Edits to an antibody Fv against endoribonuclease YbeY

The target is endoribonuclease YbeY from a candidate division WOR-3 bacterium: MIKAMLPGRPLSQKLLKPTKKKVKVNIFGIKNGKLKKEITKLINQILKKEKIKTKELNLIICDDEFIKKLNRKFLKRNYPTDVLAFNFDKDFLGEIYVSKDQALKQAKEDKVKYTYRLKYLILHGLFHLLSYSHSEMERLIVKYL

The starting Fv, with heavy (HC) and light (LC) chains each numbered sequentially: VH: EVQLVESGGGLVQPGGSLRLSCAASGLTFSSQFMRWVRQAPGKGLEWVSLITNSGITDYADSVKGRFIISRHNSKNILYLQMNSLRAEDTAVYFCARVRSLLGTDVWGQGTAVTVSA VL: DIQLTQSPSFLSASVGDRVTITCRASQGEKFFSAWYQQKPGRAPKLLIYAADNLDSGVPSRFSGSGSGTVFTLTISSLQPEDFATYYCQQDYFFGATFGQGTKLEIK

Co-folded model of the target and the binder:
Amino acid sequence: MIKAMLPGRPLSQKLLKPTKKKVKVNIFGIKNGKLKKEITKLINQILKKEKIKTKELNLIICDDEFIKKLNRKFLKRNYPTDVLAFNFDKDFLGEIYVSKDQALKQAKEDKVKYTYRLKYLILHGLFHLLSYSHSEMERLIVKYL
Amino acid sequence: EVQLVESGGGLVQPGGSLRLSCAASGLTFSSQFMRWVRQAPGKGLEWVSLITNSGITDYADSVKGRFIISRHNSKNILYLQMNSLRAEDTAVYFCARVRSLLGTDVWGQGTAVTVSA
Amino acid sequence: DIQLTQSPSFLSASVGDRVTITCRASQGEKFFSAWYQQKPGRAPKLLIYAADNLDSGVPSRFSGSGSGTVFTLTISSLQPEDFATYYCQQDYFFGATFGQGTKLEIK
Repeated sequence: MIKAMLPGRPLSQKLLKPTKKKVKVNIFGIKNGKLKKEITKLINQILKKEKIKTKELNLIICDDEFIKKLNRKFLKRNYPTDVLAFNFDKDFLGEIYVSKDQALKQAKEDKVKYTYRLKYLILHGLFHLLSYSHSEMERLIVKYL
Repeated sequence: EVQLVESGGGLVQPGGSLRLSCAASGLTFSSQFMRWVRQAPGKGLEWVSLITNSGITDYADSVKGRFIISRHNSKNILYLQMNSLRAEDTAVYFCARVRSLLGTDVWGQGTAVTVSA
Repeated sequence: DIQLTQSPSFLSASVGDRVTITCRASQGEKFFSAWYQQKPGRAPKLLIYAADNLDSGVPSRFSGSGSGTVFTLTISSLQPEDFATYYCQQDYFFGATFGQGTKLEIK
């Protein structure tokens, strides 16, 4: 029994169409393999639950100097300086740049683990790519972390 | 099925002007970072210009001040206005899509520009 | 400003050979490196991005690696369709620089 908003769905042909392909998350600037796997699983869980059909996403953990160069080049007024996100296309959702320096600073200020704050900023960038409002983001980020 | 098709190349005299066009299909053009890359006869690849989805532009030093990259998002067209042309601008000019760390993943077939007296 | 030097500039090899092309950057990070294949009269084709990731549809005989400012492209068993010119690229987002190219010809 299908519950939810599925009116007008074609019969069994669409339900049998395969492909639950995981999104390829290319992660740069993290050497810890366990943390990479955790982040990849988290992103895929969110994209599946939000029903986002994409194939690839880039995540770049960088320093303050690098992200400031990118911020200077772009006129995105609604992004925090600790996270930048760029949309591209359906098959390539986009790129998220997170400053590890800011993640560490904010973790110390808020008395949380570095990895918690890092994931927080990553999700902030992700939900921005998905066009959520800032108020929606804050509630959803806490829910998934 | 992303497709980029350049046009507007031809023979032009030194000091002249030419506008190249690149028609894009199979993508959401307004969200793309786009680039021009050129290749002189028998030579390697040389980047020329970039335009972001928000309209920020950048240029190679060799063309700065002479070339202007622009886009018309509703028509899915990228442009390169080339002014004050020199013999060393003779090349095949490629339109291309840039996906940052994914590199330049879609290329047009190029349009030839010859600058000769 | 980044300078890229490819070696060798020219390579003669036979079908089935393993070949390696090296690119040295004067500066930069490996995750900005890419490799392209170009056949005469055609547009370049992306092979490898971010030093070691295969682009979609690229045969698995192609591989890339990088350490510091040195990047390599390896073809494990040459096929007839692999004879082409190969370019490395270092991309600092806006200021792309290409190597001078390596022409790979049949022996």

All structures and binding effects here are predicted, not measured.

The first mutant carries HC L27S and HC L101D, and the model says it weakens the interface. In the starting design, HC L27 only grazes target D89, while HC L101, in CDR-H3, rests against target I60 and hydrogen bonds through its backbone to target E95. The mutant cannot be placed reliably. An aspartate so near E95 may be repelled, though the two edits cannot be separated.

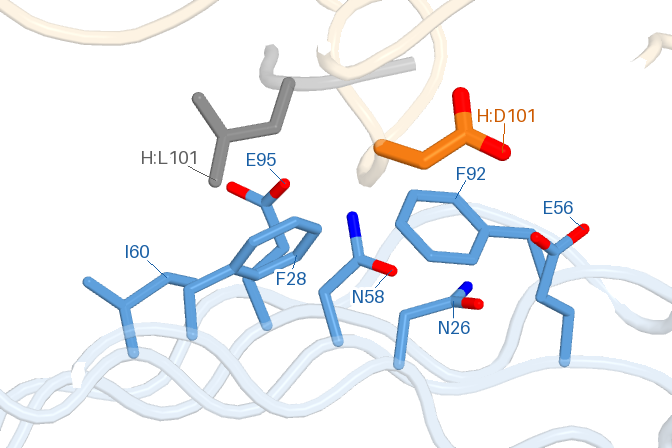
HC L101D, laid onto the earlier pose near target I60 and E95, with the old side chain gray, the new one orange and target residues blue. The close-ups each come from a single predicted structure, whose polar contacts are dashed; the text goes by what most predictions agree on, which may be fewer bonds.

HC L101S with HC L102N, compared with the running best, is predicted to enhance affinity. HC S101 gives up the leucine's contact with target I60 but keeps the backbone bond to target E95 and adds a second through its side chain. HC L102 lay against target E56, N58 and F92, whereas the asparagine just brushes N58. Elsewhere, LC F31 gains contact with target N58 and LC N53 bonds to target K24. Neutral polar side chains seem to suit this partly polar stretch of sheet. Both edits are carried forward.

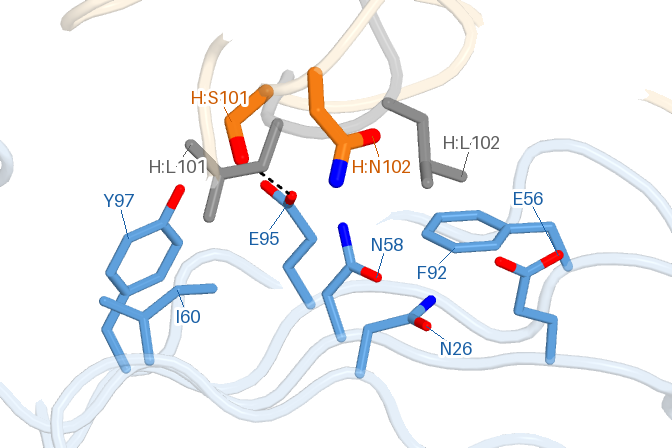
HC L101S and HC L102N beside target E56, N58, I60 and E95.

Checked in silico, LC F31M with LC F32V looks like a major downgrade. In CDR-L1, LC F31 spreads across target N26, I27, F28, N58 and I60, and LC F32 meets target F66. Without these rings no dependable pose emerges. A flexible methionine and a short valine probably cannot cover the same surface.

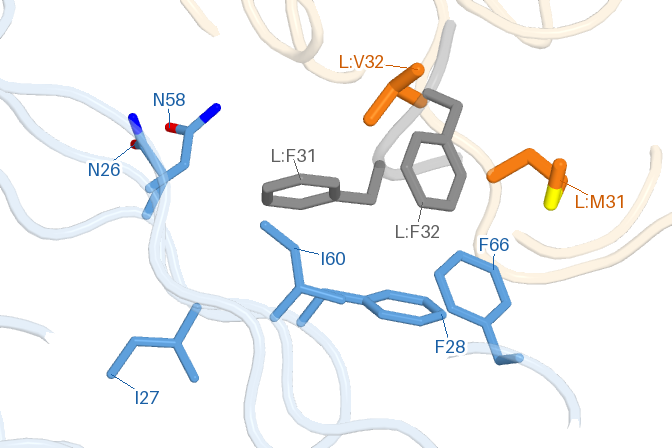
LC F31M and LC F32V, laid onto the earlier pose near target F28, I60 and F66.

For HC T52S with LC F32P, the predicted effect on affinity is detrimental. HC position 52 touches target F74 as either threonine or serine. The larger change is in CDR-L1, where the proline contacts target F28 instead of F66, while LC F31 moves onto F66 and leaves target F28 and N58. This exchange of partners suggests a poorer loop fit, although the lost threonine methyl may also matter.

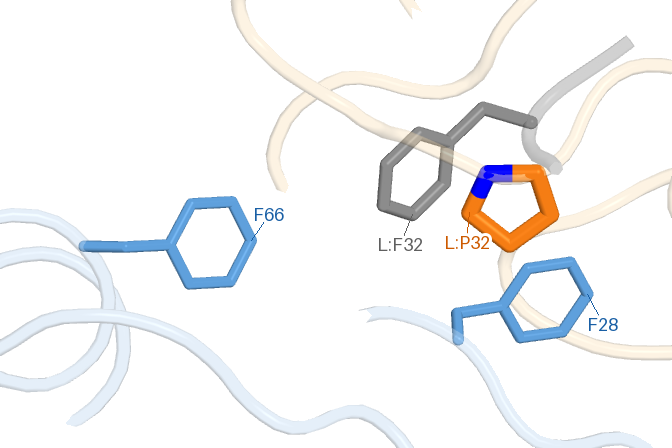
LC F32P with target F28 and F66.

On this prediction, HC R97Q with HC S100R would make binding weaker. HC R97 forms a salt bridge with target D89, and the neutral glutamine finds no lasting partner. HC R100 keeps the serine's contact with target F92 and adds a salt bridge to target E56, while HC S101 gains a bond to target Y97. Apparently these gains do not repay the loss at D89, or the bulky arginine has a cost of its own.

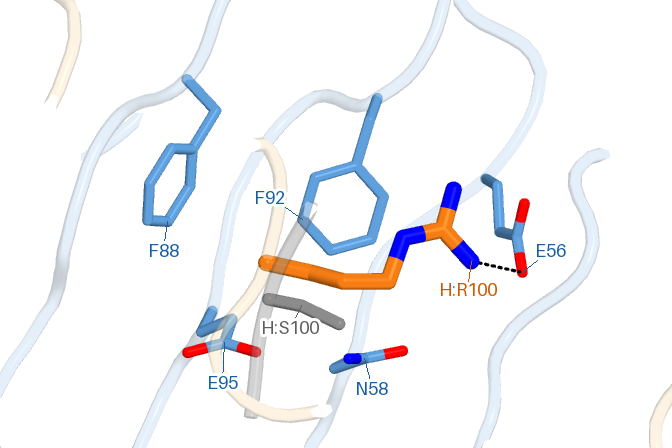
HC S100R near target E56 and F92.

The model says HC R97L with LC Y92W greatly weakens the interface. Previously HC R97 paired with target D89 and LC Y92 leaned on target F66; the mutant has no trustworthy placement. Both substitutions of HC R97 remove its charge and both accompany a decline, which points to the salt bridge, though the larger tryptophan could also crowd F66.

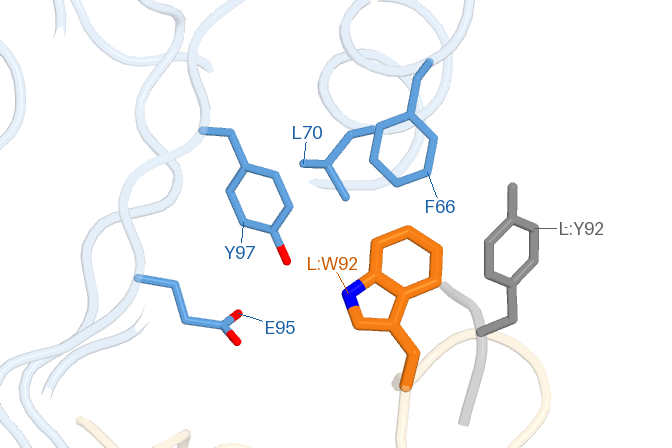
LC Y92W, laid onto the earlier pose near target F66 and L70.

Against the running best, HC S31T with HC T52E is predicted to reduce affinity sharply. HC S31 only skims target N87 and F88, while HC T52 sits against target F74. The mutant's pose is too uncertain to read. Pressing a carboxylate against a phenyl ring is a plausible penalty, but the threonine is not tested alone.

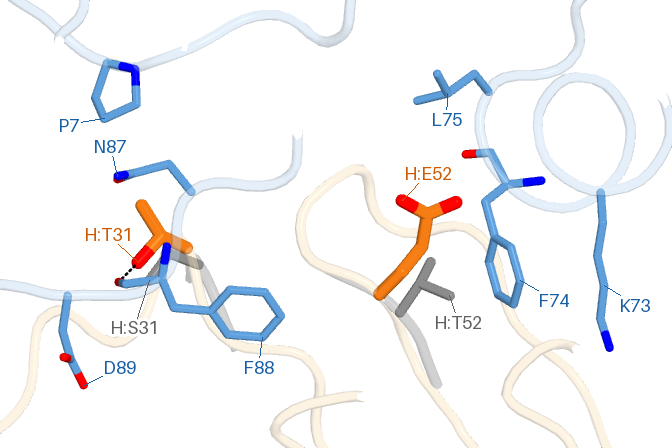
HC S31T and HC T52E with target F74, N87 and F88.

In silico, HC F33W with HC V98L looks like an upgrade. The tryptophan in CDR-H1 keeps the phenylalanine's contacts with target F74, F86 and F88, and adds a hydrogen bond to the backbone of target N87. An indole offers both a broader face and an NH donor, which may suit this aromatic cluster. HC L98, like the valine, hardly reaches F88. The pair joins the running best.

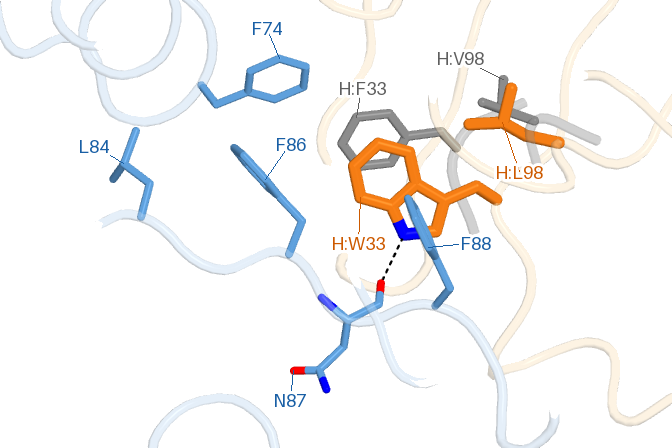
HC F33W and HC V98L beside target F74, F86, N87 and F88.

The expected effect of LC G95V on affinity is beneficial. Glycine and valine alike make only glancing contact with target K73, so direct contact does not explain the gain. Elsewhere, HC L98 settles against target F88, LC F31 against target N26 and LC F32 against target I60, while LC Y92 loses its packing with target F66. Valine may restrain CDR-L3 and adjust how the neighboring loops sit. The edit is kept.

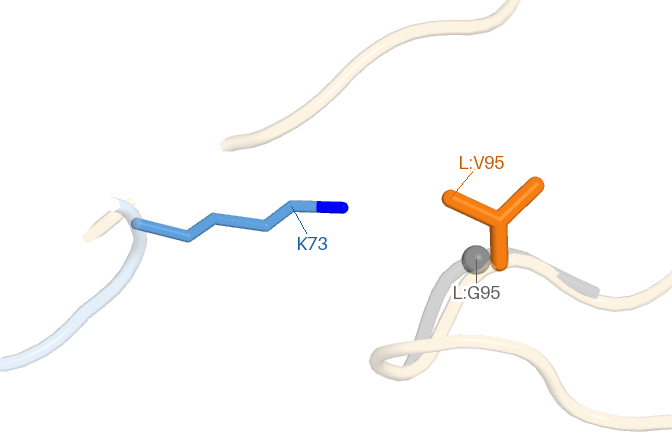
LC G95V near target K73.

HC R99T with HC S100D would, on this prediction, make binding much weaker. HC R99 bridges to target E56 and lies along target F92, and HC S100 contacts target F88 and F92. The mutant yields no credible pose. Together the edits remove a long cationic side chain and add an anion to a loop facing target E56, D89 and E95, a likely electrostatic mismatch.

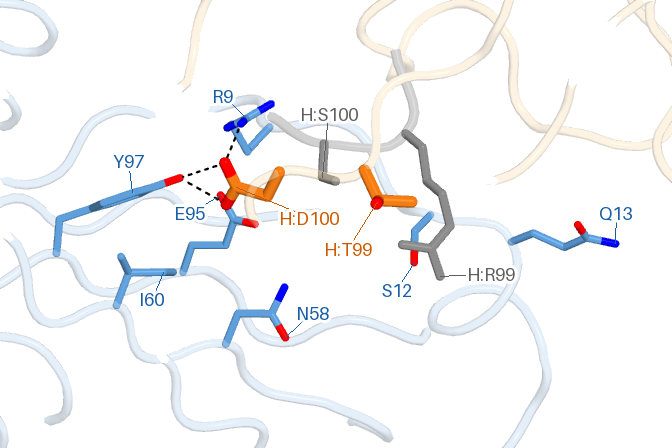
HC R99T and HC S100D, shown with target residues including N58, E95 and Y97.

According to the model, LC N53M with LC F94L severely weakens the interface. The methionine loses the asparagine's hydrogen bond to target K24 and makes only fleeting contacts. LC F94 reaches target L70, F74, F86 and F88, whereas leucine keeps only F74 and picks up K73. The heavy chain shifts too: HC L50 leaves target F74, HC L98 leaves target F88, and HC R99 replaces HC R97 at target D89. New bonds from HC Q32 to D89 and HC S100 to target E95 evidently do not compensate. I suspect the missing ring loosens the aromatic cluster.

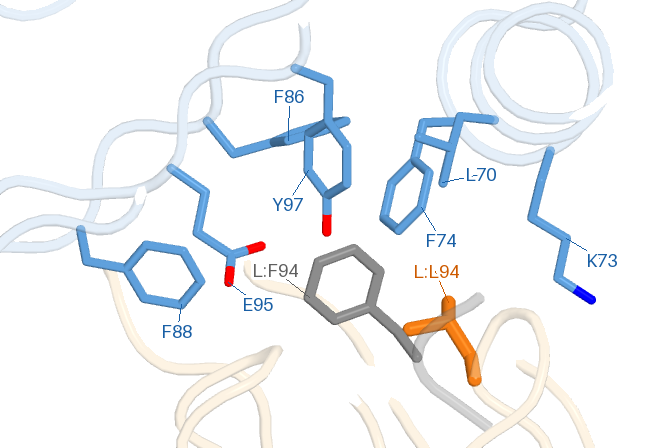
LC F94L among target L70, F74, F86 and F88.

HC S101H with LC Y49L is predicted to lower affinity far below that of the running best. Histidine keeps the backbone bond to target E95 but trades the serine's side-chain bond to E95 for one to target Y97. The framework residue LC Y49 rests on target E56 and hydrogen bonds to it, while leucine makes no steady contact. HC R99 also loses target F92, and LC F31 loses target N26. Each edit removes a hydroxyl that served a glutamate, so either could be responsible.

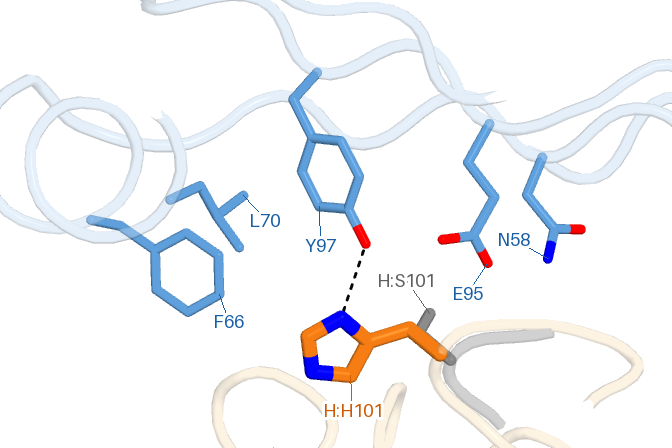
HC S101H near target E95 and Y97.

Checked computationally, HC R99K with LC N53K looks like an upgrade. HC K99 stays against target F92 but lacks the arginine's salt bridge to target E56. LC K53 exchanges the hydrogen bond to target K24 for packing against target N26, and HC N102 gains a bond to target N58. The contacts explain the gain only partly, but they suggest that neither lost interaction is essential. Both lysines are carried forward.

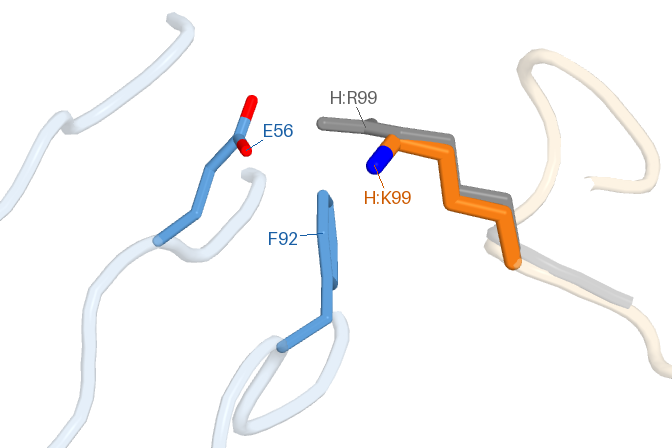
HC R99K with target E56 and F92.

For HC W33I with LC F93Q, the computed effect on affinity is strongly detrimental. HC W33 contacts target F74, F86 and F88, while LC F93 lies along target F66, K69 and L70 and bonds through its backbone to target K73. The mutant docks differently, with the isoleucine at target F28 and the glutamine against target C62, D63 and F66, bonding to the D63 backbone. Losing both rings probably removes anchors that set the orientation.

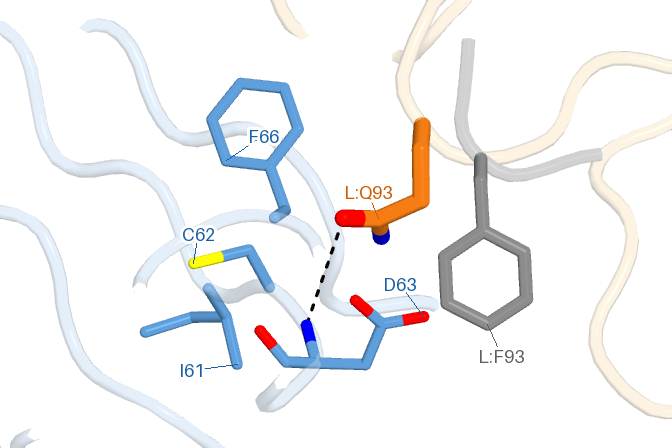
LC F93Q near target C62, D63 and F66, with the old binder laid onto the new pose.

The overall best carries HC F33W, V98L, R99K, L101S and L102N with LC N53K and G95V. It is predicted to bind far better than the start, with a confidently modelled interface.

Its sequence: VH: EVQLVESGGGLVQPGGSLRLSCAASGLTFSSQWMRWVRQAPGKGLEWVSLITNSGITDYADSVKGRFIISRHNSKNILYLQMNSLRAEDTAVYFCARLKSSNGTDVWGQGTAVTVSA VL: DIQLTQSPSFLSASVGDRVTITCRASQGEKFFSAWYQQKPGRAPKLLIYAADKLDSGVPSRFSGSGSGTVFTLTISSLQPEDFATYYCQQDYFFVATFGQGTKLEIK

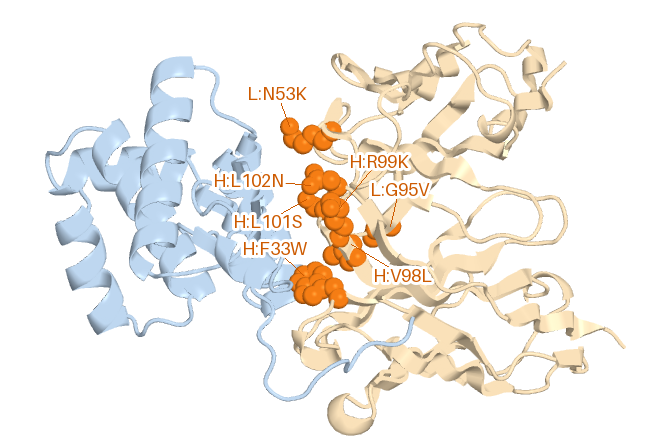
The final complex, with the target pale blue, the binder pale orange and side chains that differ from the start as orange spheres.

For this target, the predictions favor aromatic side chains over its hydrophobic surfaces: HC W33 against target F74, F86 and F88, LC F93 and F94 along the target helix from F66 to F74, and LC F31 and F32 over target F28, I60 and F66. Target F74 also sits well with uncharged neighbors at HC L50, T52 and I56. Behind these contacts, valine is preferred to glycine at LC 95.

Around the acidic patch, they favor HC R97 for target D89, hydroxyls at HC S101 and LC Y49 for target E95 and E56, an amide at HC N102 for target N58, and a long basic side chain at HC 99 along target F92. HC D58 supplies the opposite charge for target K73. Since most edits come in pairs, these individual assignments remain inferences. The changes to avoid, on these predictions, are replacing the central rings with nonaromatic side chains, neutralizing HC R97, and putting carboxylates at HC 100, at HC 101 or against target F74.